Designing a minibinder against an Abi family protein

The target is an Abi family protein from Staphylococcus carnosus, possibly a single domain of it. The site considered here is mostly helical, with a neighboring loop, and presents charged, polar and hydrophobic side chains.

Target sequence: MKDINAIKTYLKTSKESKPYLSCKEQVILLKDRGLIIDNEEFALLQLEIISYYSLINAYSHFFKDKDNDHFVENTHFRDLFHCYQNDMRLKIMLKTLEEMIYMH

Starting minibinder, 90 residues: SGPTTSFPLFLKDSDGNDFIVDVTVKVDSDKNINVDLSAHAADGDDSLDPDEVIQDAKDMLKRAEKAYKFAKKGYKLIINTDKKTVIDKN

Predicted complex (target, then binder):
């Protein structure tokens, strides 16, 4: 498993557009970028289930200044997770409404 | 009298305060989609103003309604808000 310096070197020198990091390495990188992770076990599980791209890449822009790879002060992992949950809940509501309309 | 559903949205205002917006959706026999919005601070601080997050929730719902074209199907979106909890302080 890479430490933070090895992760940064790997990302800097990788020729791949989407280089691989394990979920543990992803947590290390997120913490280095200033993300507060209140429950690491929960964060590891969500990264494994949802993926880094669907959870972090999808919502990080709300919590970063332009051209900055660090999160703004007091950004928590749960803030990004709540963005994901809100989107999923709205999609479920819309699907439920569609079903209620077609049942008529 | 029609079908109903409820769920929370977790929203943060521009000052970083966390809110819970409770959304209740009812579809009535006149093809109205009635949405009640009620917001409170996630930590229970009743002094916080929920107006920004209520507006954000309204905007999310209006965008979702347009994406699913409910108006073209003859349905009307009606959004009702509980603007603030008023605590009797005297």
């Amino acid at each position: 498993m890479k430490d933070i310096n090895a992760i940064k070197t790997y990302l800097k020198t990788s020729k791949e557009s989407k280089p691989y990091l394990s979920c543990k390495e992803q947590v290390i990188l997120l913490k280095d970028r200033g993300l507060i992770i209140d429950n690491e076990e929960f964060a590891l599980l969500q990264l494994e289930i949802i993926s880094y791209y669907s959870l972090i890449n999808a919502y990080s822009h709300f919590f970063k200044d332009k051209d900055n790879d660090h999160f703004v002060e007091n950004t928590h992992f749960r803030d990004l997770f709540h963005c994901y949950q809100n989107d999923m809940r709205l999609k479920i509501m819309l699907k439920t409404l569609e079903e209620m309309i077609y049942m008529h | 009298s029609g079908p109903t559903t409820s769920f929370p949205l977790f929203l943060k205002d521009s000052d970083g305060n966390d809110f819970i917006v409770d959304v209740t959706v009812k579809v009535d026999s006149d093809k109205n989609i009635n949405v009640d919005l009620s917001a409170h601070a996630a930590d229970g601080d009743d002094s916080l103003d929920p107006d920004e997050v209520i507006q954000d929730a309204k905007d999310m719902l209006k965008r979702a309604e347009k994406a699913y074209k409910f108006a073209k199907k003859g349905y009307k979106l009606i959004i009702n808000t509980d603007k603030k909890t008023v605590i009797d302080k005297n």

All structures and binding outcomes described here come from computation, not measurement. Each trial mutates the parent sequence, meaning the best binder design so far.

1. How should the Ala64Asn variant be ranked against the starting design in binding the target?

Result: Far above it, by prediction. The starting design has no reliably modelled placement, whereas this variant settles with Asn64, in the binder's helix, against target Leu94. The larger, polar side chain may help orient the helix, although this contact hardly explains so large a gain. Ala64Asn is carried forward.

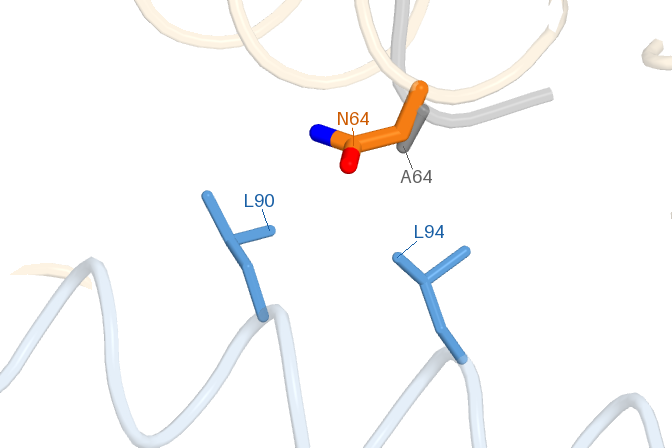
Ala64Asn with target Leu90 and Leu94, showing the old side chain in gray, the new one in orange and target residues in blue. The close-ups each come from a single predicted structure, whose polar contacts are dashed; the discussion ignores those that don't recur across predictions.

2. Where does Phe7Met stand relative to the parent sequence?

Result: Far behind in predicted binding, so it is dropped. On the binder's first strand, Met7 meets target Arg89, Leu90 and Met93, just as Phe7 does. Elsewhere, binder Thr5, Pro8 and Leu61 lose packing while Val23, Tyr68 and Lys73 gain some. A flexible methionine may brace the strand less well than a more rigid side chain.

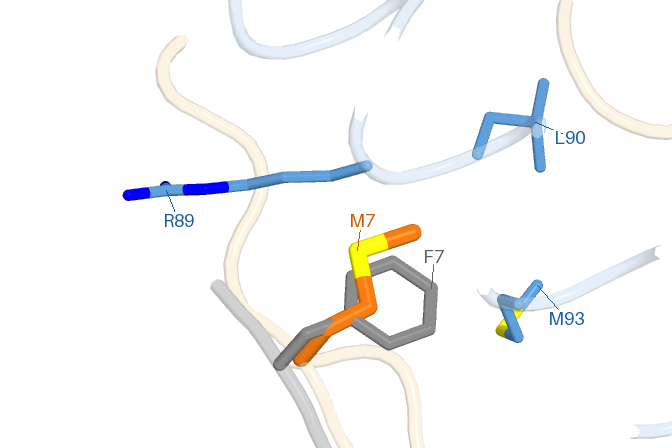
Phe7Met with target Arg89, Leu90 and Met93.

3. Is the variant with Pro3Arg, Ile33Leu and Arg63Leu worse at binding than the parent sequence?

Result: Yes, it is predicted to be far worse and is discarded. In the parent, the binder's loop residue Pro3 rests on target Met100, third-strand Ile33 rests on target Leu97, and helical Arg63 has no stable partner. The variant cannot be placed with confidence. A new charge or altered branching could disturb the hydrophobic fit, but no single mutation can be blamed.

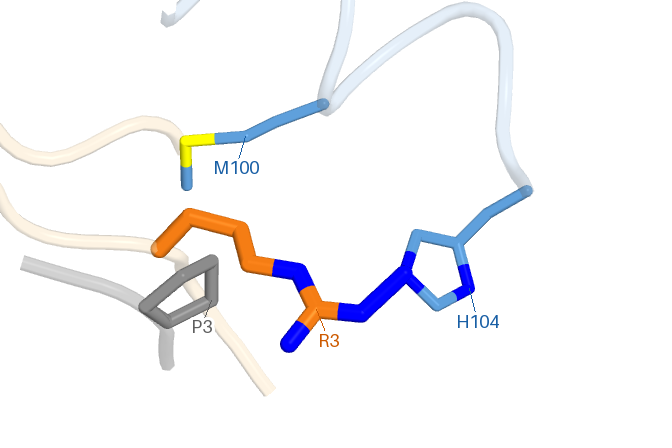
Pro3Arg with target Met100 and His104.

4. Should Lys31Ser go into affinity maturation?

Result: No; it seems to undermine predicted binding severely. Neither lysine nor serine at this third-strand position touches the target steadily. Binder Leu61 loses its contact with target Met93, but the contacts do not account for the size of the drop.

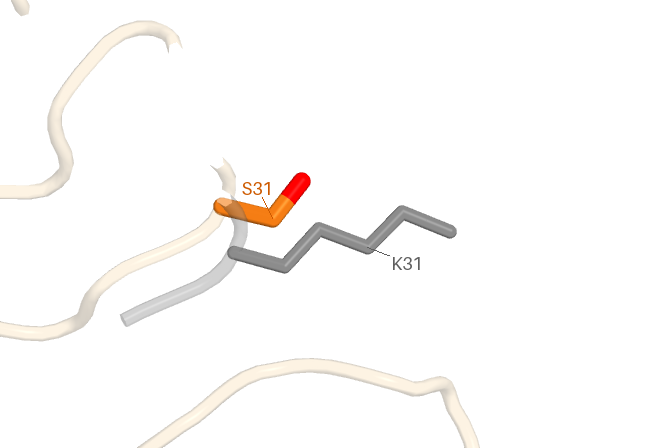
Lys31Ser, with no target residue near enough to be drawn.

5. How does Thr5Leu rank against the parent sequence?

Result: Above it in predicted binding. On the binder's first strand, Thr5 lies against target Thr96 and Met100; Leu5 keeps Thr96 and trades Met100 for Met93. A larger, wholly nonpolar side chain probably suits this methionine-rich surface better. Thr5Leu joins Ala64Asn in the parent sequence.

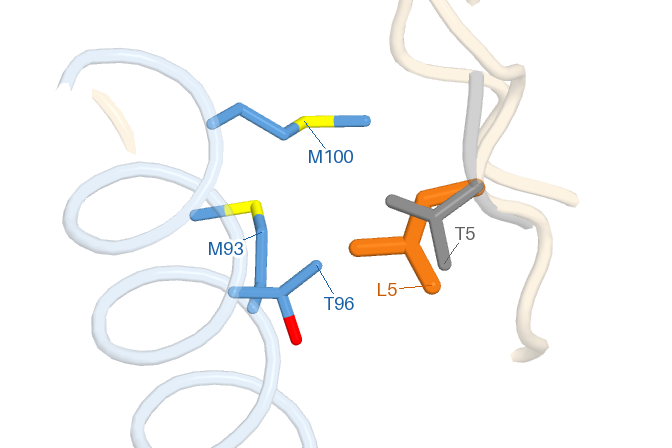
Thr5Leu with target Met93, Thr96 and Met100.

6. Where does Lys12Arg stand relative to the parent sequence?

Result: Far behind, as computed, and it is not kept. First-strand Arg12 preserves lysine's packing and salt bridge with target Asp79 and adds a hydrogen bond to the backbone of target Asn74, but it also approaches the positively charged target Arg78. Binder Asp18 leaves target Asp79 to pair with Arg78, and binder Val25 reaches target Leu97. Repulsion between the arginines may cost something, yet these mostly favorable changes leave the drop unexplained.

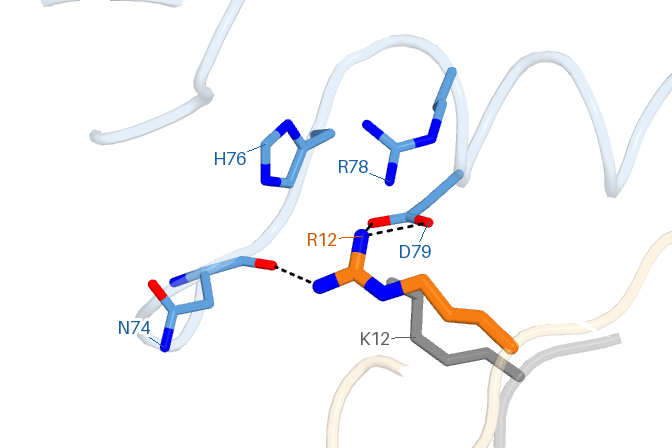
Lys12Arg with target Asn74, His76, Arg78 and Asp79.

7. Is Phe7Val worse at binding than the parent sequence?

Result: No, it is predicted to be about equivalent, and the parent stays. The smaller Val7 keeps target Met93 but no longer reaches Arg89 or Leu90, and binder Pro8 and Leu61 also lose packing. Neighbors may compensate: binder Leu5 picks up target Leu97 and Met100, and binder Val23 covers target Leu90.

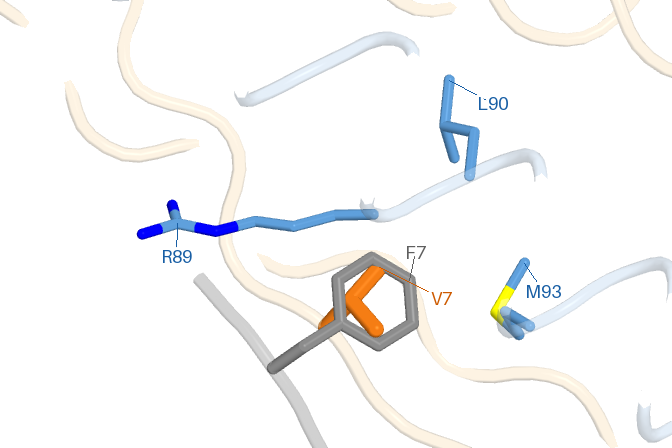
Phe7Val with target Arg89, Leu90 and Met93.

8. Should Glu65Phe go into affinity maturation?

Result: It is optional; predicted binding seems unaffected, and it is left out. Glu65, in the binder's helix, has no lasting target contact, while Phe65 lies on target Met93, Leu94 and Leu97. Binder Lys73 also gains a hydrogen bond to target Tyr102. However, binder Leu5 and Leu61 both lose target Met93, so the ring may be replacing existing packing more than adding to it.

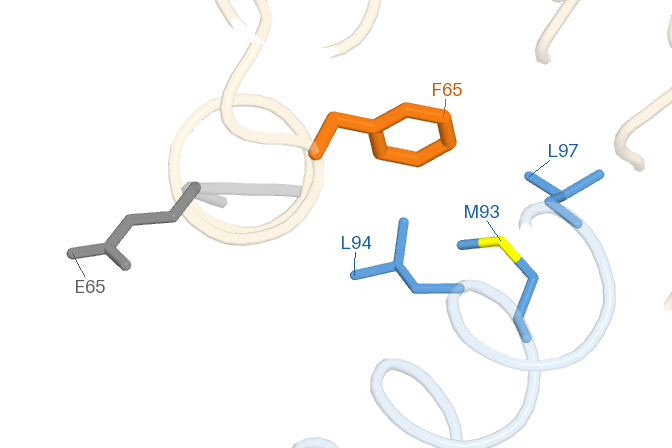
Glu65Phe with target Met93, Leu94 and Leu97, the old binder laid onto the new pose.

9. How should the combination of Phe10Leu, Leu61Thr and Lys66Tyr be ranked against the parent sequence?

Result: Far below it in predicted binding, so it is discarded. In the parent, first-strand Phe10 contacts target His82 and Arg89, and its backbone hydrogen-bonds to target Asn86. In the binder's helix, Leu61 meets target Met93, while Lys66 touches target Leu94 and forms a salt bridge with target Glu98. The variant has no dependable pose. Reduced hydrophobic packing and the missing charge could both contribute.

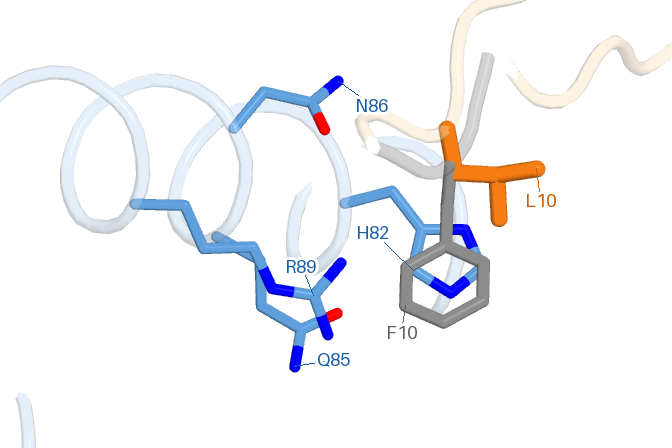
Phe10Leu with target His82, Gln85, Asn86 and Arg89.

10. Where does the variant with Phe10Leu, Asp18Asn and Lys66Glu stand relative to the parent sequence?

Result: Far behind by prediction, and the parent stays. Binder Leu10 keeps target His82 and the backbone bond to Asn86 but loses Arg89. On the second strand, Asn18 removes a like-charge approach to target Asp79. Binder Glu66 gives up both target Leu94 and the salt bridge to Glu98, and binder Pro8 and Leu61 lose packing. These losses plausibly outweigh the relieved repulsion, though the mutations' effects cannot be separated.

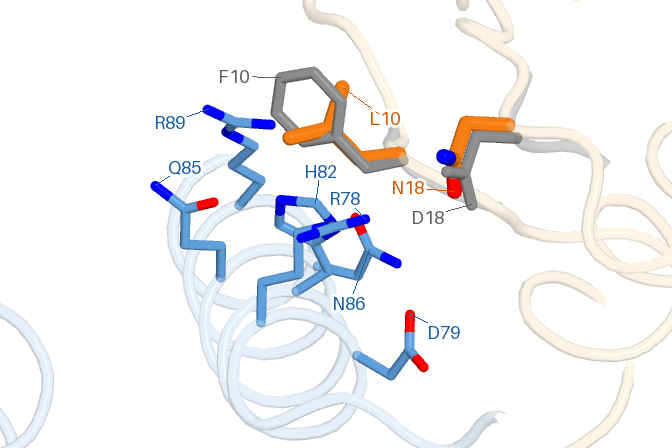
Phe10Leu and Asp18Asn with target Arg78, Asp79, His82, Gln85, Asn86 and Arg89.

11. Is the variant with Leu9Gln, Phe70Tyr and Lys73Met worse at binding than the parent sequence?

Result: Yes, it is computed to be far worse and is set aside. In the parent, first-strand Leu9 sits against target Asn86 and Leu90. Binder Phe70, in a loop, covers target Leu97, Glu98 and Ile101, while binder Lys73 has no steady partner. No convincing complex emerges for the variant. Adding polar groups to largely hydrophobic contacts is a possible cause.

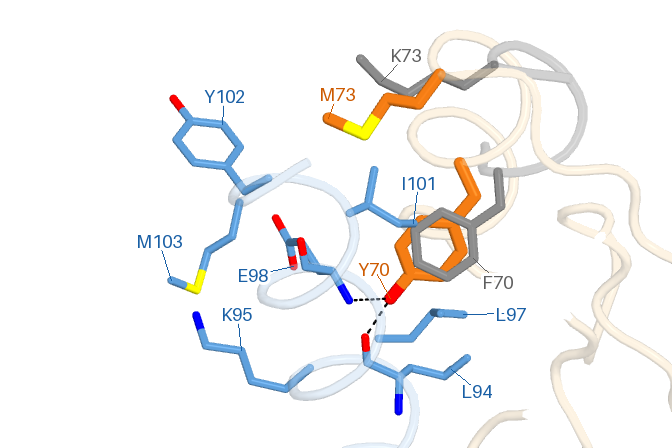
Phe70Tyr and Lys73Met with target residues including Leu97, Glu98, Ile101 and Tyr102.

12. Should Lys69Arg go into affinity maturation?

Result: It is optional; modelled binding is about the same, and it is not adopted. Lys69, in a binder loop, makes no consistent contact, and Arg69 only grazes target Glu98. Binder Val25 gains target Leu97. The opposite charges form no salt bridge, which may be why little changes.

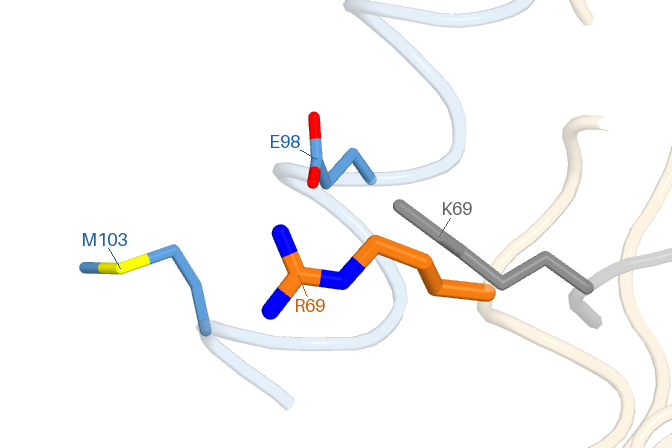
Lys69Arg with target Glu98 and Met103.

13. How should the combination of Lys12Arg, Val25Gly and Phe70His be ranked against the parent sequence?

Result: Above it in predicted binding. Binder Arg12 again pairs with target Asp79, bonds to the Asn74 backbone and lies near Arg78. On the second strand, Val25's packing on target Met93 gives way to Gly25's faint contact with Met93 and Leu97. Binder His70 loses phenylalanine's hold on target Leu97, Glu98 and Ile101. The pose shifts: binder Leu5 gains target Leu97, and binder Val23 gains target Leu90 and Met93. Binder Pro8 and Phe10 stop packing against target Arg89, and binder Asp18 leaves target Asp79. Smaller side chains may let the binder reseat, but only the combination can be credited, especially as Lys12Arg alone fares poorly. All three mutations are carried forward.

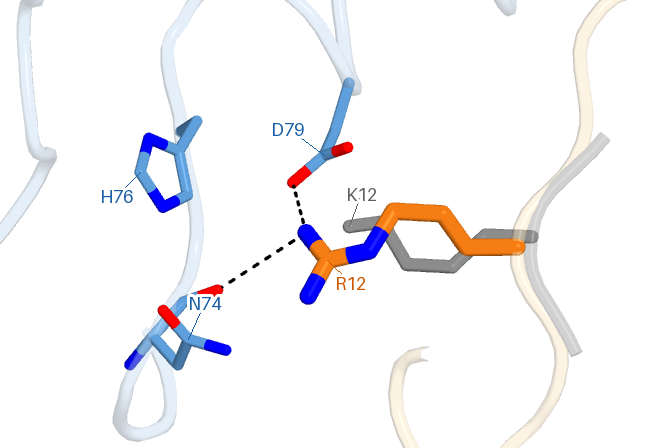
Lys12Arg with target Asn74, His76 and Asp79.

14. Where does Ala71Lys stand relative to the parent sequence?

Result: About level in predicted binding, so the parent stays. Neither residue at this binder loop position engages the target steadily, and the added charge probably remains in solvent.

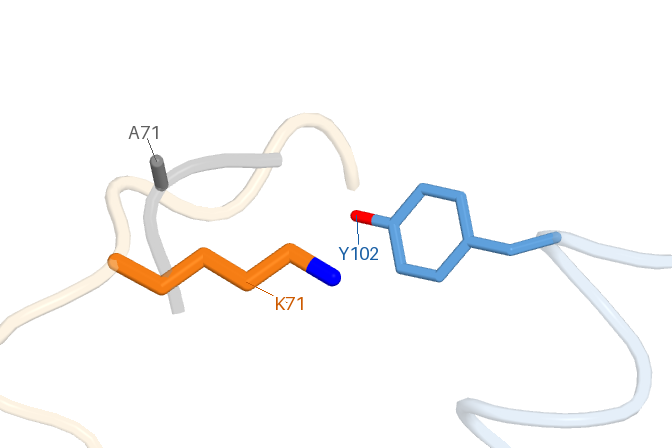
Ala71Lys with target Tyr102.

15. Is Leu5Val worse at binding than the parent sequence?

Result: No, it is expected to be roughly equivalent, and leucine is retained. Binder Val5 keeps target Met93 and Leu97 but loses Thr96, while binder Val23 loses target Leu90. A shorter aliphatic side chain apparently preserves enough hydrophobic contact.

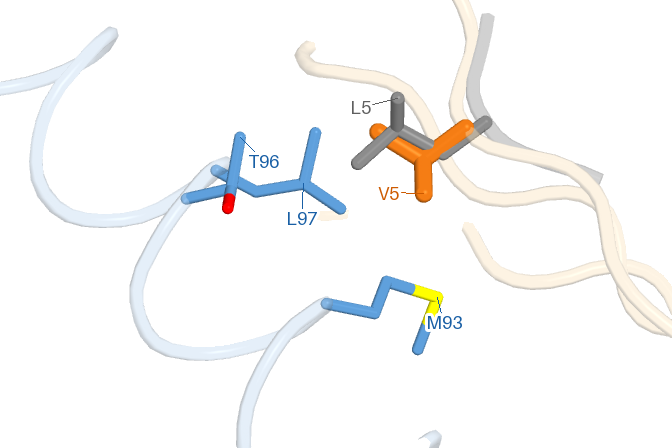
Leu5Val with target Met93, Thr96 and Leu97.

16. Should Leu5Phe, Leu9Phe and Phe10His go into affinity maturation together?

Result: No; they seem to weaken predicted binding greatly. Along the binder's first strand, Phe5 keeps target Met93 but loses Thr96 and Leu97, and Phe9 keeps target Asn86 but loses Leu90. Binder His10 retains target His82 and the backbone bond to Asn86. The pose shifts, with binder Val23 and Val27 losing contacts as Tyr68 and Lys73 gain others. The bulkier rings at positions 5 and 9 may hold the strands away from the target, though neither is tested alone.

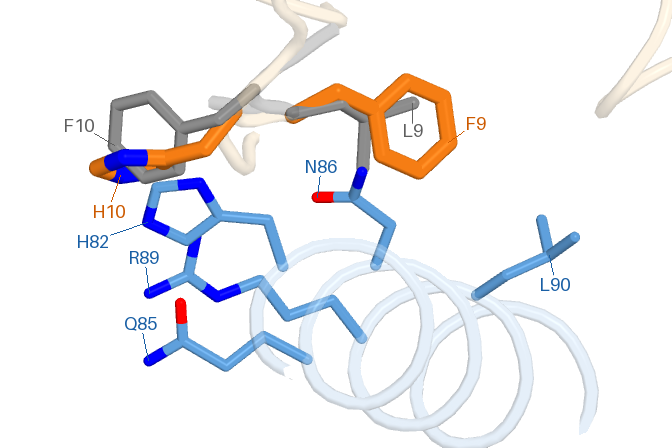
Phe10His and Leu9Phe with target His82, Gln85, Asn86, Arg89 and Leu90.

The best design overall comes from trial 13 and carries Thr5Leu, Lys12Arg, Val25Gly, Ala64Asn and Phe70His. It has a confidently modelled interface and is predicted to bind far better than the starting design.

Final sequence: SGPTLSFPLFLRDSDGNDFIVDVTGKVDSDKNINVDLSAHAADGDDSLDPDEVIQDAKDMLKRNEKAYKHAKKGYKLIINTDKKTVIDKN

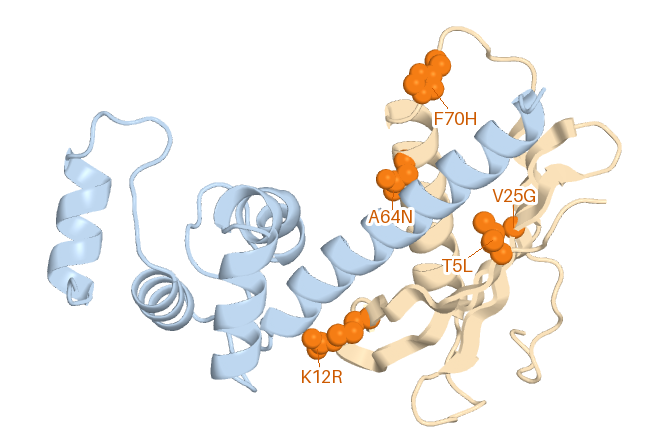
The final complex, with the target in pale blue, the binder in pale orange and side chains that differ from the start as orange spheres.

The predictions favor a binder that covers target Leu90, Met93, Leu94, Leu97, Met100 and Ile101 with nonpolar side chains. Binder Pro3, Leu5, Phe7, Leu9, Val23, Val27, Ile33, Val35 and Leu61 supply that cover. Position 5 does well with leucine or valine, and position 7 with phenylalanine or valine.

Polar and aromatic contacts surround this patch. Binder Asn64, the most helpful single change, ends up hydrogen-bonded to target Asp87 and resting on Lys91, while binder Arg63 forms a salt bridge with the same aspartate. A positive side chain at binder position 12 pairs with target Asp79. The backbones of binder Pro8 and Phe10 bond to target Arg89 and Asn86, respectively, and binder Tyr68 and Tyr75 lie against the region of target Glu98.

The predictions disfavor methionine at binder position 7, serine at 31 and Lys12Arg on its own. With less certainty, because these changes come in combinations, they also disfavor aromatic rings at 5 and 9, glutamine at 9, leucine at 10 and loss of the positive charge at 63 or 66. Extra hydrophobic bulk at 65, arginine at 69 and lysine at 71 bring no predicted gain.